# Side-chain changes in a minibinder against a MoaD/ThiS family protein

The target was a MoaD/ThiS family protein from Thermoprotei.

Target sequence: MKVKIRLYALLKDLYGLSEEVLEFNEDRVSVEKILQKISEKNDKIRDFMRSRGESIIILLNGVYAPPDTLVRDGDTLDLLPPASGGS

Starting binder sequence: SSERIAELISYADLFLDRINNTKSKEQKKKIIDSALMILDFFAKNTDDPAEKAVIERFIKKFRKIRKKL

The two are predicted to dock like this:
Amino acid sequence: MKVKIRLYALLKDLYGLSEEVLEFNEDRVSVEKILQKISEKNDKIRDFMRSRGESIIILLNGVYAPPDTLVRDGDTLDLLPPASGGS
Amino acid sequence: SSERIAELISYADLFLDRINNTKSKEQKKKIIDSALMILDFFAKNTDDPAEKAVIERFIKKFRKIRKKL
Repeated sequence: MKVKIRLYALLKDLYGLSEEVLEFNEDRVSVEKILQKISEKNDKIRDFMRSRGESIIILLNGVYAPPDTLVRDGDTLDLLPPASGGS
Repeated sequence: SSERIAELISYADLFLDRINNTKSKEQKKKIIDSALMILDFFAKNTDDPAEKAVIERFIKKFRKIRKKL
């Protein structure tokens, strides 16, 4: 399966790309597994996930998706950083 | 901050784009409900009045769209 990921704000800056197509051998993959794949590919994302990962907002085709949600071929995930507490 | 306001605008544009690319009225409602939940979360987690004002403007816009569906 193929899934398009889009990263926003500081996640885009940490990742270095605003979007990428990820490929998995399975027909369906959990949001959690996709986040693990991204963390394996990028040290800055991995460090962010360890400190603030529970606060990342995941949208599956524009709808909030908890980590156990199954993603299918052709889906789009939007990754939004957590809300900041100031400025 | 001006950077955070630009980010908030990009988030609203994300939701509008997903709504516009969805034919199902029921799916549009789900996207709007997710947008409202997330914008409310952002409003509660910022102390900046300018950011709050931008968020509230988008909340009103999404509520209006939802009402017309």

All structures and binding effects described here are computed predictions that would need to be confirmed by experiment.

## D17R

The D17R variant underperformed the starting design in silico by a wide margin. Asp17, in binder helix 1, had only grazed target Arg6. The change put a positive charge in place of a negative one, but the variant could not be placed reliably on the target, so the cause remained uncertain. The starting design stayed the current lead.

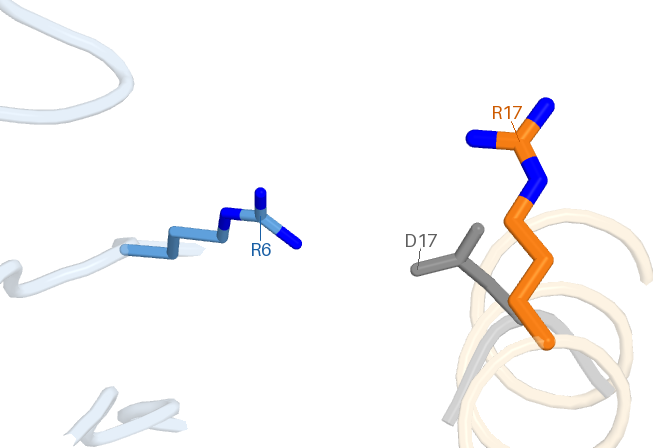
D17R beside target Arg6, with the old side chain in gray, the new one in orange and the target in blue. Each close-up shows one of several predicted models, with close polar atoms joined by dashes; some don't hold up in repeat predictions, and the text doesn't count them.

## E7A and F15Y

Combining E7A with F15Y gave a variant that greatly underperformed in silico. In helix 1 of the current lead, Glu7 rested against target Ala9 and Phe15 against target Leu59. The changes shortened one side chain and added a polar hydroxyl to the other. No dependable binding arrangement emerged, and neither change could be blamed individually.

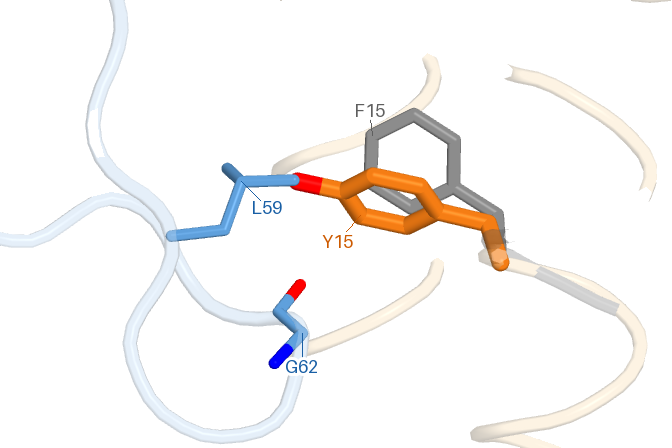
F15Y near target Leu59 and Gly62, with the variant overlaid on the earlier design's pose.

## Y11W

With Y11W, the design markedly underperformed the current lead in silico. Binder Tyr11 had lain against Tyr8 and Leu80, both on target strands. Tryptophan is also aromatic, but its larger ring system may not have fitted this space. That remained an inference, because the variant's position on the target was uncertain.

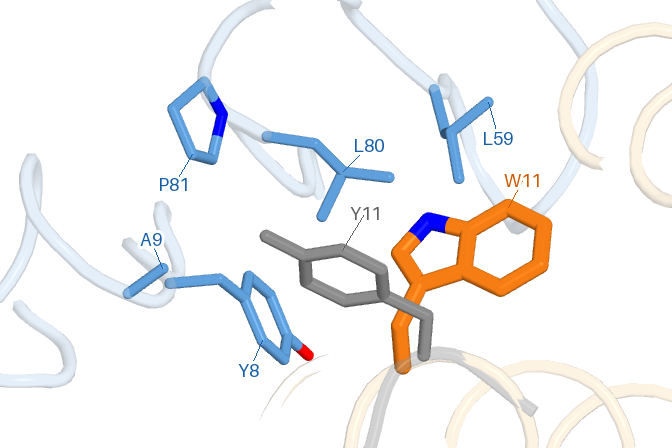
Y11W among target Tyr8, Ala9, Leu59, Leu80 and Pro81, superimposed on the earlier design's pose.

## L14A and F42W

The variant carrying L14A and F42W also underperformed heavily in silico. Binder Leu14 had touched target Tyr8, Leu59 and Asp78, while Phe42 in helix 2 met target Ile57 and Ala83. No credible complex was predicted. Alanine could have left a cavity, or tryptophan could have crowded its neighbors, but the effects were not separable.

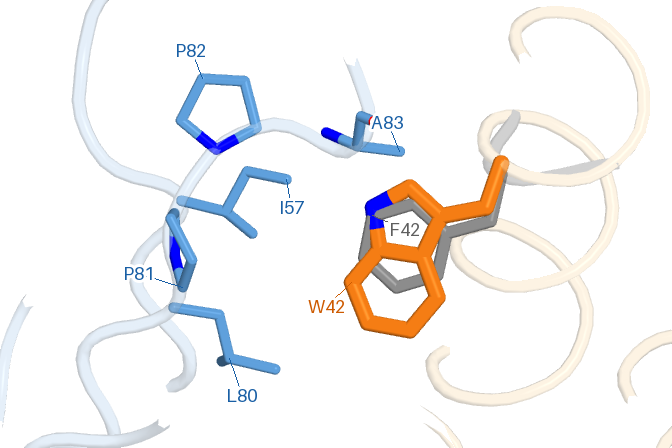
F42W with target Ile57, Leu80, Pro81, Pro82 and Ala83.

## I31M

On its own, I31M underperformed the current lead in silico. Ile31, in binder helix 2, sat against Gly62 in a target loop, and the longer methionine reached Val63 as well. However, binder Leu14 lost contact with target Leu59, and binder Arg18 with target Asn61 and Gly62. The local gain seemed to come at the expense of the fit of helix 1.

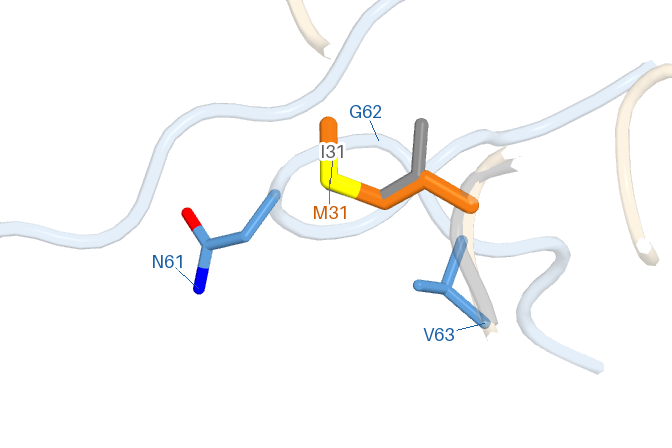
I31M beside target Asn61, Gly62 and Val63.

## F15V and K30H

Together, F15V and K30H substantially underperformed in silico. Binder Phe15 had covered target Leu59, and Lys30 in helix 2 had leaned on target Val63. Both replacements had less reach and might have weakened these nonpolar contacts, although the predicted complex was too uncertain to show this.

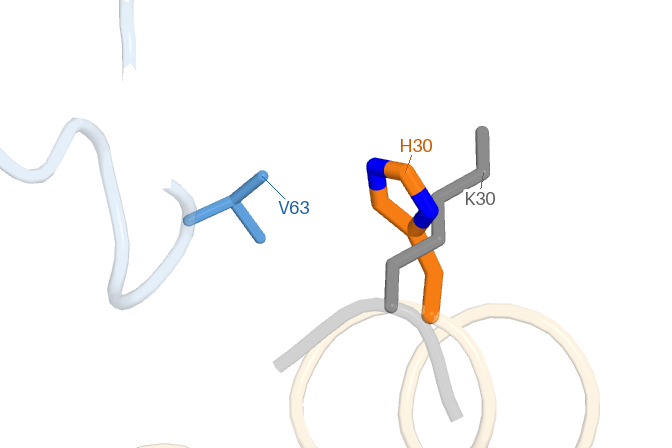
K30H next to target Val63.

## E7D and L14F

Pairing E7D with L14F produced a design that severely underperformed in silico. Aspartate kept the charge of binder Glu7, beside target Ala9, on a shorter side chain. Phenylalanine put a rigid ring where binder Leu14 had fitted among target Tyr8, Leu59 and Asp78. Crowding by the ring was plausible, but no reliable arrangement was available to confirm it.

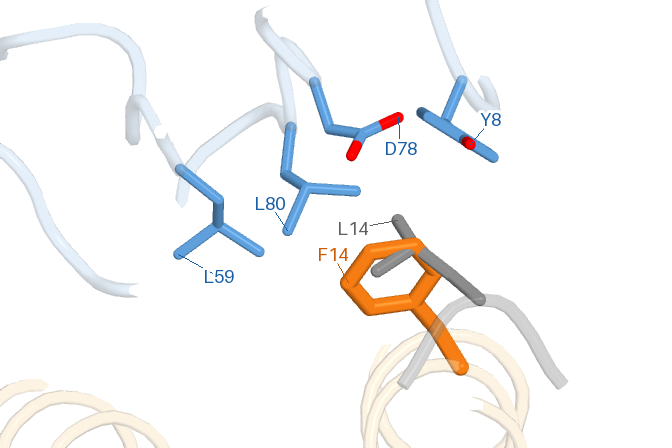
L14F among target Tyr8, Leu59, Asp78 and Leu80.

## L39H

The L39H variant outperformed the current lead in silico. Neither leucine nor histidine at this position in helix 2 made a persistent contact with the target, so the contacts did not explain the gain. An indirect effect on how the binder's helices sat together was one possibility. This variant became the current lead.

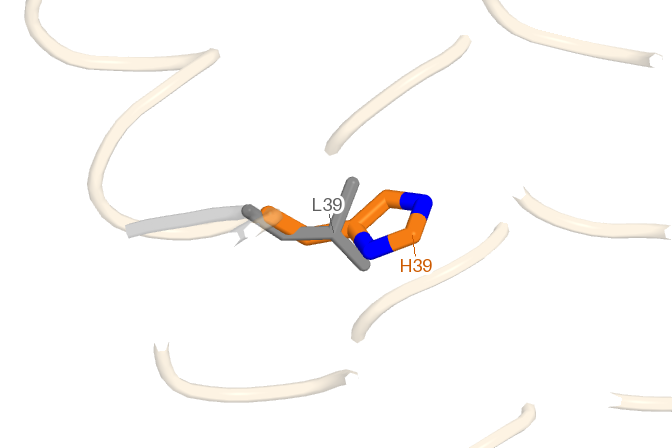
L39H, with no target residue near enough to be shown.

## F15E and R18L

When F15E and R18L were introduced, the design greatly underperformed in silico. In the current lead, binder Phe15 contacted target Leu59 and binder Arg18 contacted target Asn61. The changes placed a charge by a hydrophobic residue and removed the arginine that had formed a salt bridge with target Asp78 in the starting design. Either could have been costly, and the binder no longer had a well-defined placement.

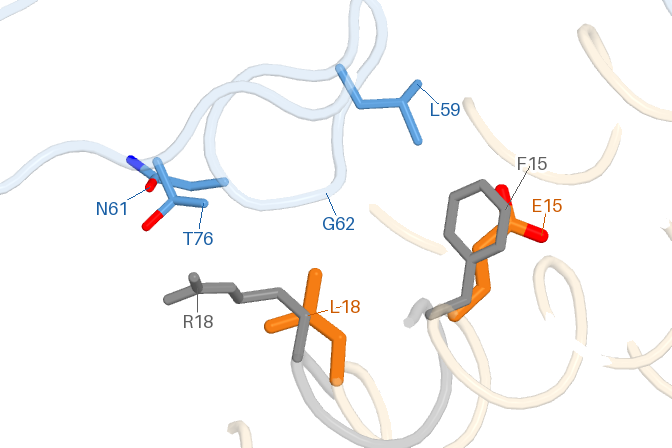
R18L and F15E with target Leu59, Asn61, Gly62 and Thr76.

## L14P and S34R

A variant with L14P and S34R underperformed in silico by a large margin. Binder Leu14 had nestled against target Tyr8, Leu59 and Asp78. Ser34, in helix 2, had touched target Val63 and hydrogen-bonded to the backbone of target Tyr64. Proline tends to disrupt a helix, and arginine may have been too large for the serine's site. The prediction yielded no trustworthy complex.

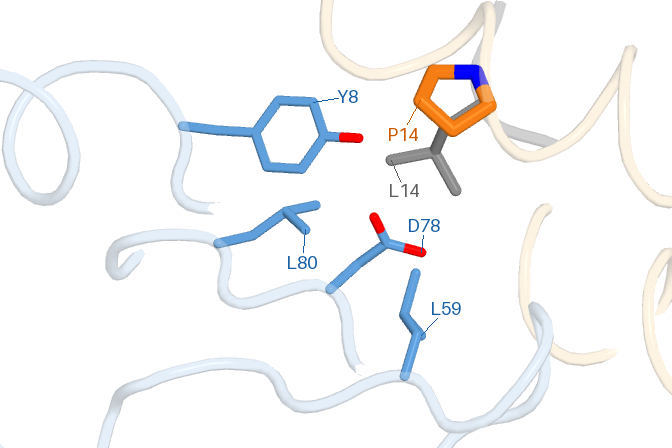
L14P near target Tyr8, Leu59, Asp78 and Leu80, with the variant placed on the earlier design's pose.

## S10E

With S10E, the binder outperformed the current lead in silico. Ser10, in helix 1, had only brushed target Tyr8. The longer glutamate lay against that residue and formed a salt bridge with Lys12 on a target helix. Added reach and a complementary charge probably accounted for the gain, and Glu10 was carried forward alongside His39.

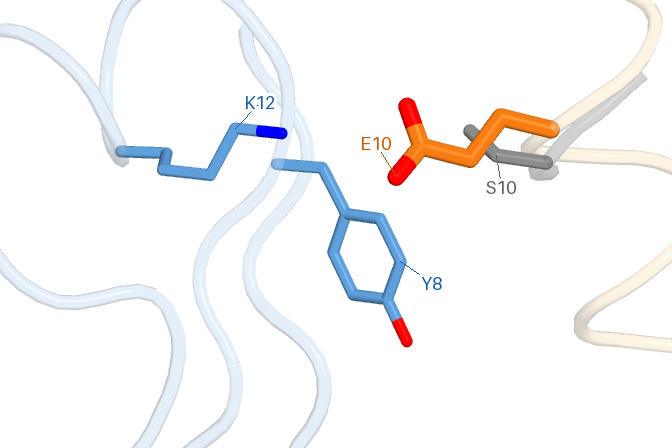
S10E with target Tyr8 and Lys12.

## I31L and N45E

The combination of I31L and N45E badly underperformed in silico. In binder helix 2, Ile31 had contacted target Gly62, and Asn45 had contacted target Ala83. Leucine shifted the branch point of one side chain, while glutamate added length and charge to the other. Without a dependable placement, the loss could not be traced to either site.

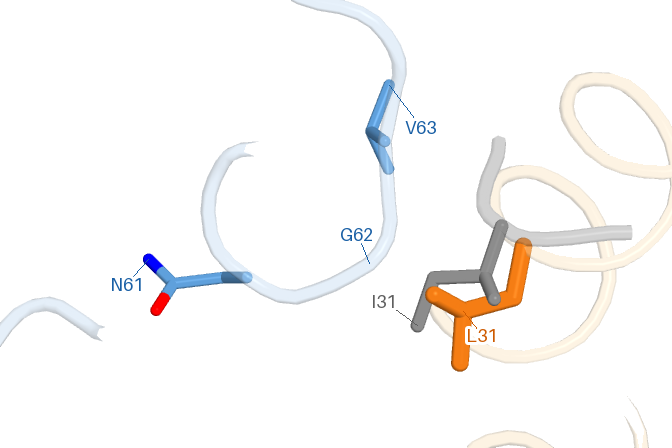
I31L beside target Asn61, Gly62 and Val63.

## Y11M and K30P

Changing the binder by Y11M and K30P made it underperform sharply in silico. Met11 kept the tyrosine's contact with target Leu80 and reached Pro81, but lost Tyr8. Pro30 still touched target Val63, whereas binder Ser34 no longer did. Binder Glu10 gained a hydrogen bond to the backbone of target Ala9, which evidently did not compensate. Losing the aromatic contact and placing proline in helix 2 were both plausible causes.

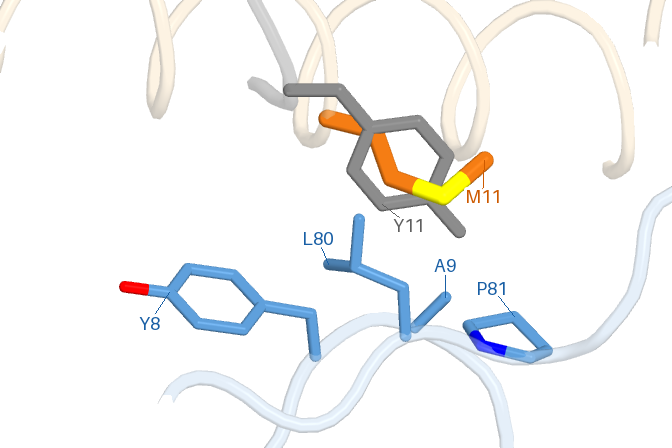
Y11M among target Tyr8, Ala9, Leu80 and Pro81.

## L8F

The L8F variant roughly matched the current lead in silico. This position in binder helix 1 had no lasting contact with the target as either leucine or phenylalanine, so the larger side chain apparently added nothing to the interface. Leu8 was retained.

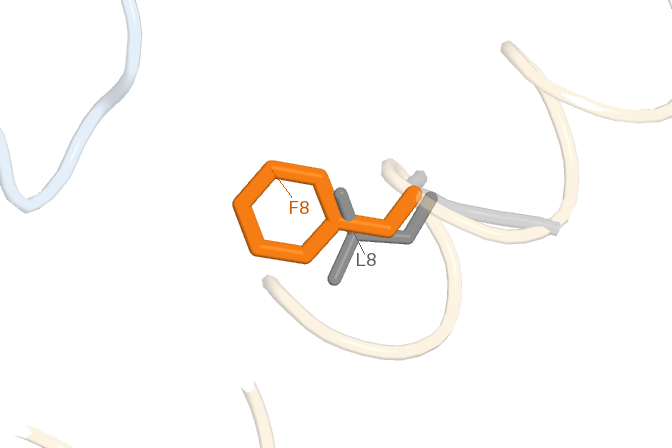
L8F, with no target residue within drawing distance.

## I31M and I38Y

Introduced together, I31M and I38Y strongly underperformed in silico. Binder Met31 kept the contact with target Gly62. Tyr38, in helix 2, still met target Ile57, and added a contact with Tyr64 and a hydrogen bond to the backbone of Ile58.

Helix 1 changed partners, however. Binder Tyr11 gained target Ile57, Ala83 and a hydrogen bond to the Pro81 backbone. Binder Glu10 and Tyr11 both lost target Tyr8, and Glu7 lost target Ala9. This shift may have outweighed the new contacts. Because I31M had already underperformed alone, the loss could not be assigned wholly to I38Y.

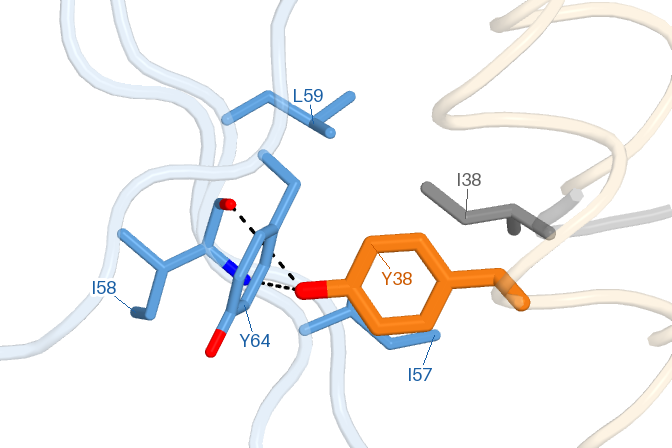
I38Y with target Ile57, Ile58, Leu59 and Tyr64.

## D17R and Q27H

The variant with D17R and Q27H outperformed the current lead in silico. Gln27, in binder helix 2, had only skimmed target Asn61 and Val63, whereas His27 hydrogen-bonded to the Asn61 backbone. Binder Tyr11 also gained a contact with target Pro81. Asp17 had made no consistent target contact, and Arg17 lay near the like-charged target Arg6.

The new hydrogen bond was a plausible benefit, but Q27H was not tested alone. D17R had fared very poorly in the starting design, so its effect appeared to depend on the surrounding sequence. Both changes were carried forward.

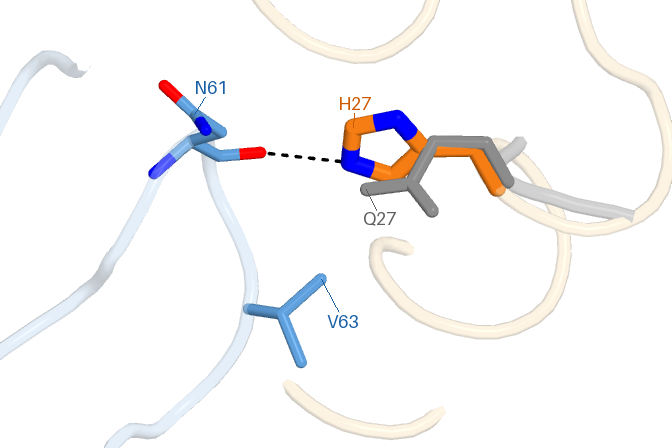
Q27H beside target Asn61 and Val63.

## E7D and N45S

Adding E7D and N45S gave a design that outperformed the current lead in silico. Binder Asp7 preserved the contact with target Ala9. Ser45 stayed against target Ala83 and gained a backbone hydrogen bond with target Ser87, while binder Ile38 picked up target Tyr64. The shorter side chains may have allowed a closer fit, though neither change was isolated. Both were kept. Tolerance of Asp7 here also suggested that L14F had been the likelier problem in their earlier pairing.

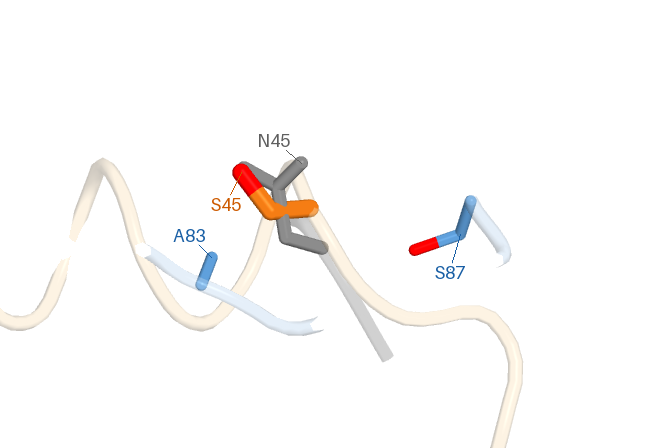
N45S with target Ala83 and Ser87.

## L14M

In silico, L14M performed about on a par with the current lead. Like leucine, binder Met14 contacted target Tyr8, Leu59, Asp78 and Leu80, although binder Ile38 lost target Tyr64. A flexible hydrophobic side chain of similar size seemed able to fill the site without improving on it, and Leu14 was retained.

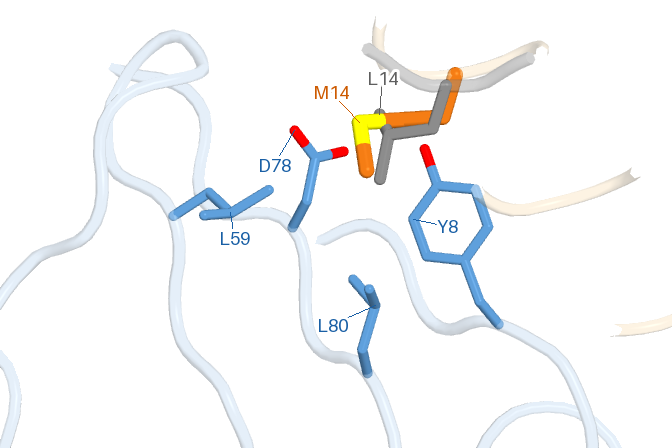
L14M among target Tyr8, Leu59, Asp78 and Leu80.

## Final design

The best design carried E7D, S10E, D17R, Q27H, L39H and N45S. It far outperformed the starting design in silico, and its interface was predicted with confidence.

Final binder sequence: SSERIADLIEYADLFLRRINNTKSKEHKKKIIDSALMIHDFFAKSTDDPAEKAVIERFIKKFRKIRKKL

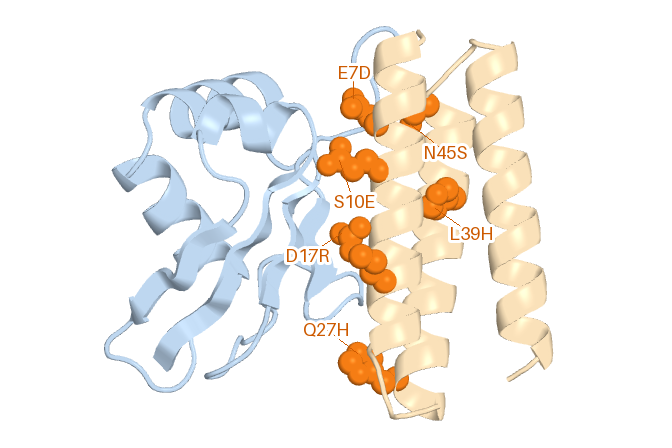
The final complex, with the target in pale blue, the binder in pale orange and the side chains that differ from the start as orange spheres.

## What the predictions favored

The modelled interface centered on the target's strand residues Tyr8, Ile57, Leu59 and Leu80. In binder helix 1, the predictions favored tyrosine at position 11 and leucine or methionine at 14, both against target Tyr8 and Leu80, with Phe15 on target Leu59. In helix 2, Ile31 met target Gly62, and Ile38 and Phe42 covered target Ile57. Binder Met37 against target Tyr64 and Phe41 against target Ala83 extended this surface but were never varied.

Around this core, the predictions favored polar residues with a partner in reach. The clearest case was an acidic residue at binder position 10, paired with target Lys12. Binder Arg18 formed a salt bridge with target Asp78, and the small Ser34 hydrogen-bonded to the target's Tyr64 backbone. Binder His27 and Ser45 added hydrogen bonds to target Asn61 and Ser87, though each was introduced with a second change. His39 helped without an evident target contact.

The predictions argued against enlarging Tyr11 or lengthening Ile31. With less certainty, since the changes came in pairs, they also disfavored replacing Phe15, greatly altering the size of residue 14, putting bulkier residues at 34, 38 or 42, and placing proline in either helix. New contacts did not pay off when helix 1 lost its existing ones, and the favored designs kept the hydrophobic core while adding polar interactions at its edges.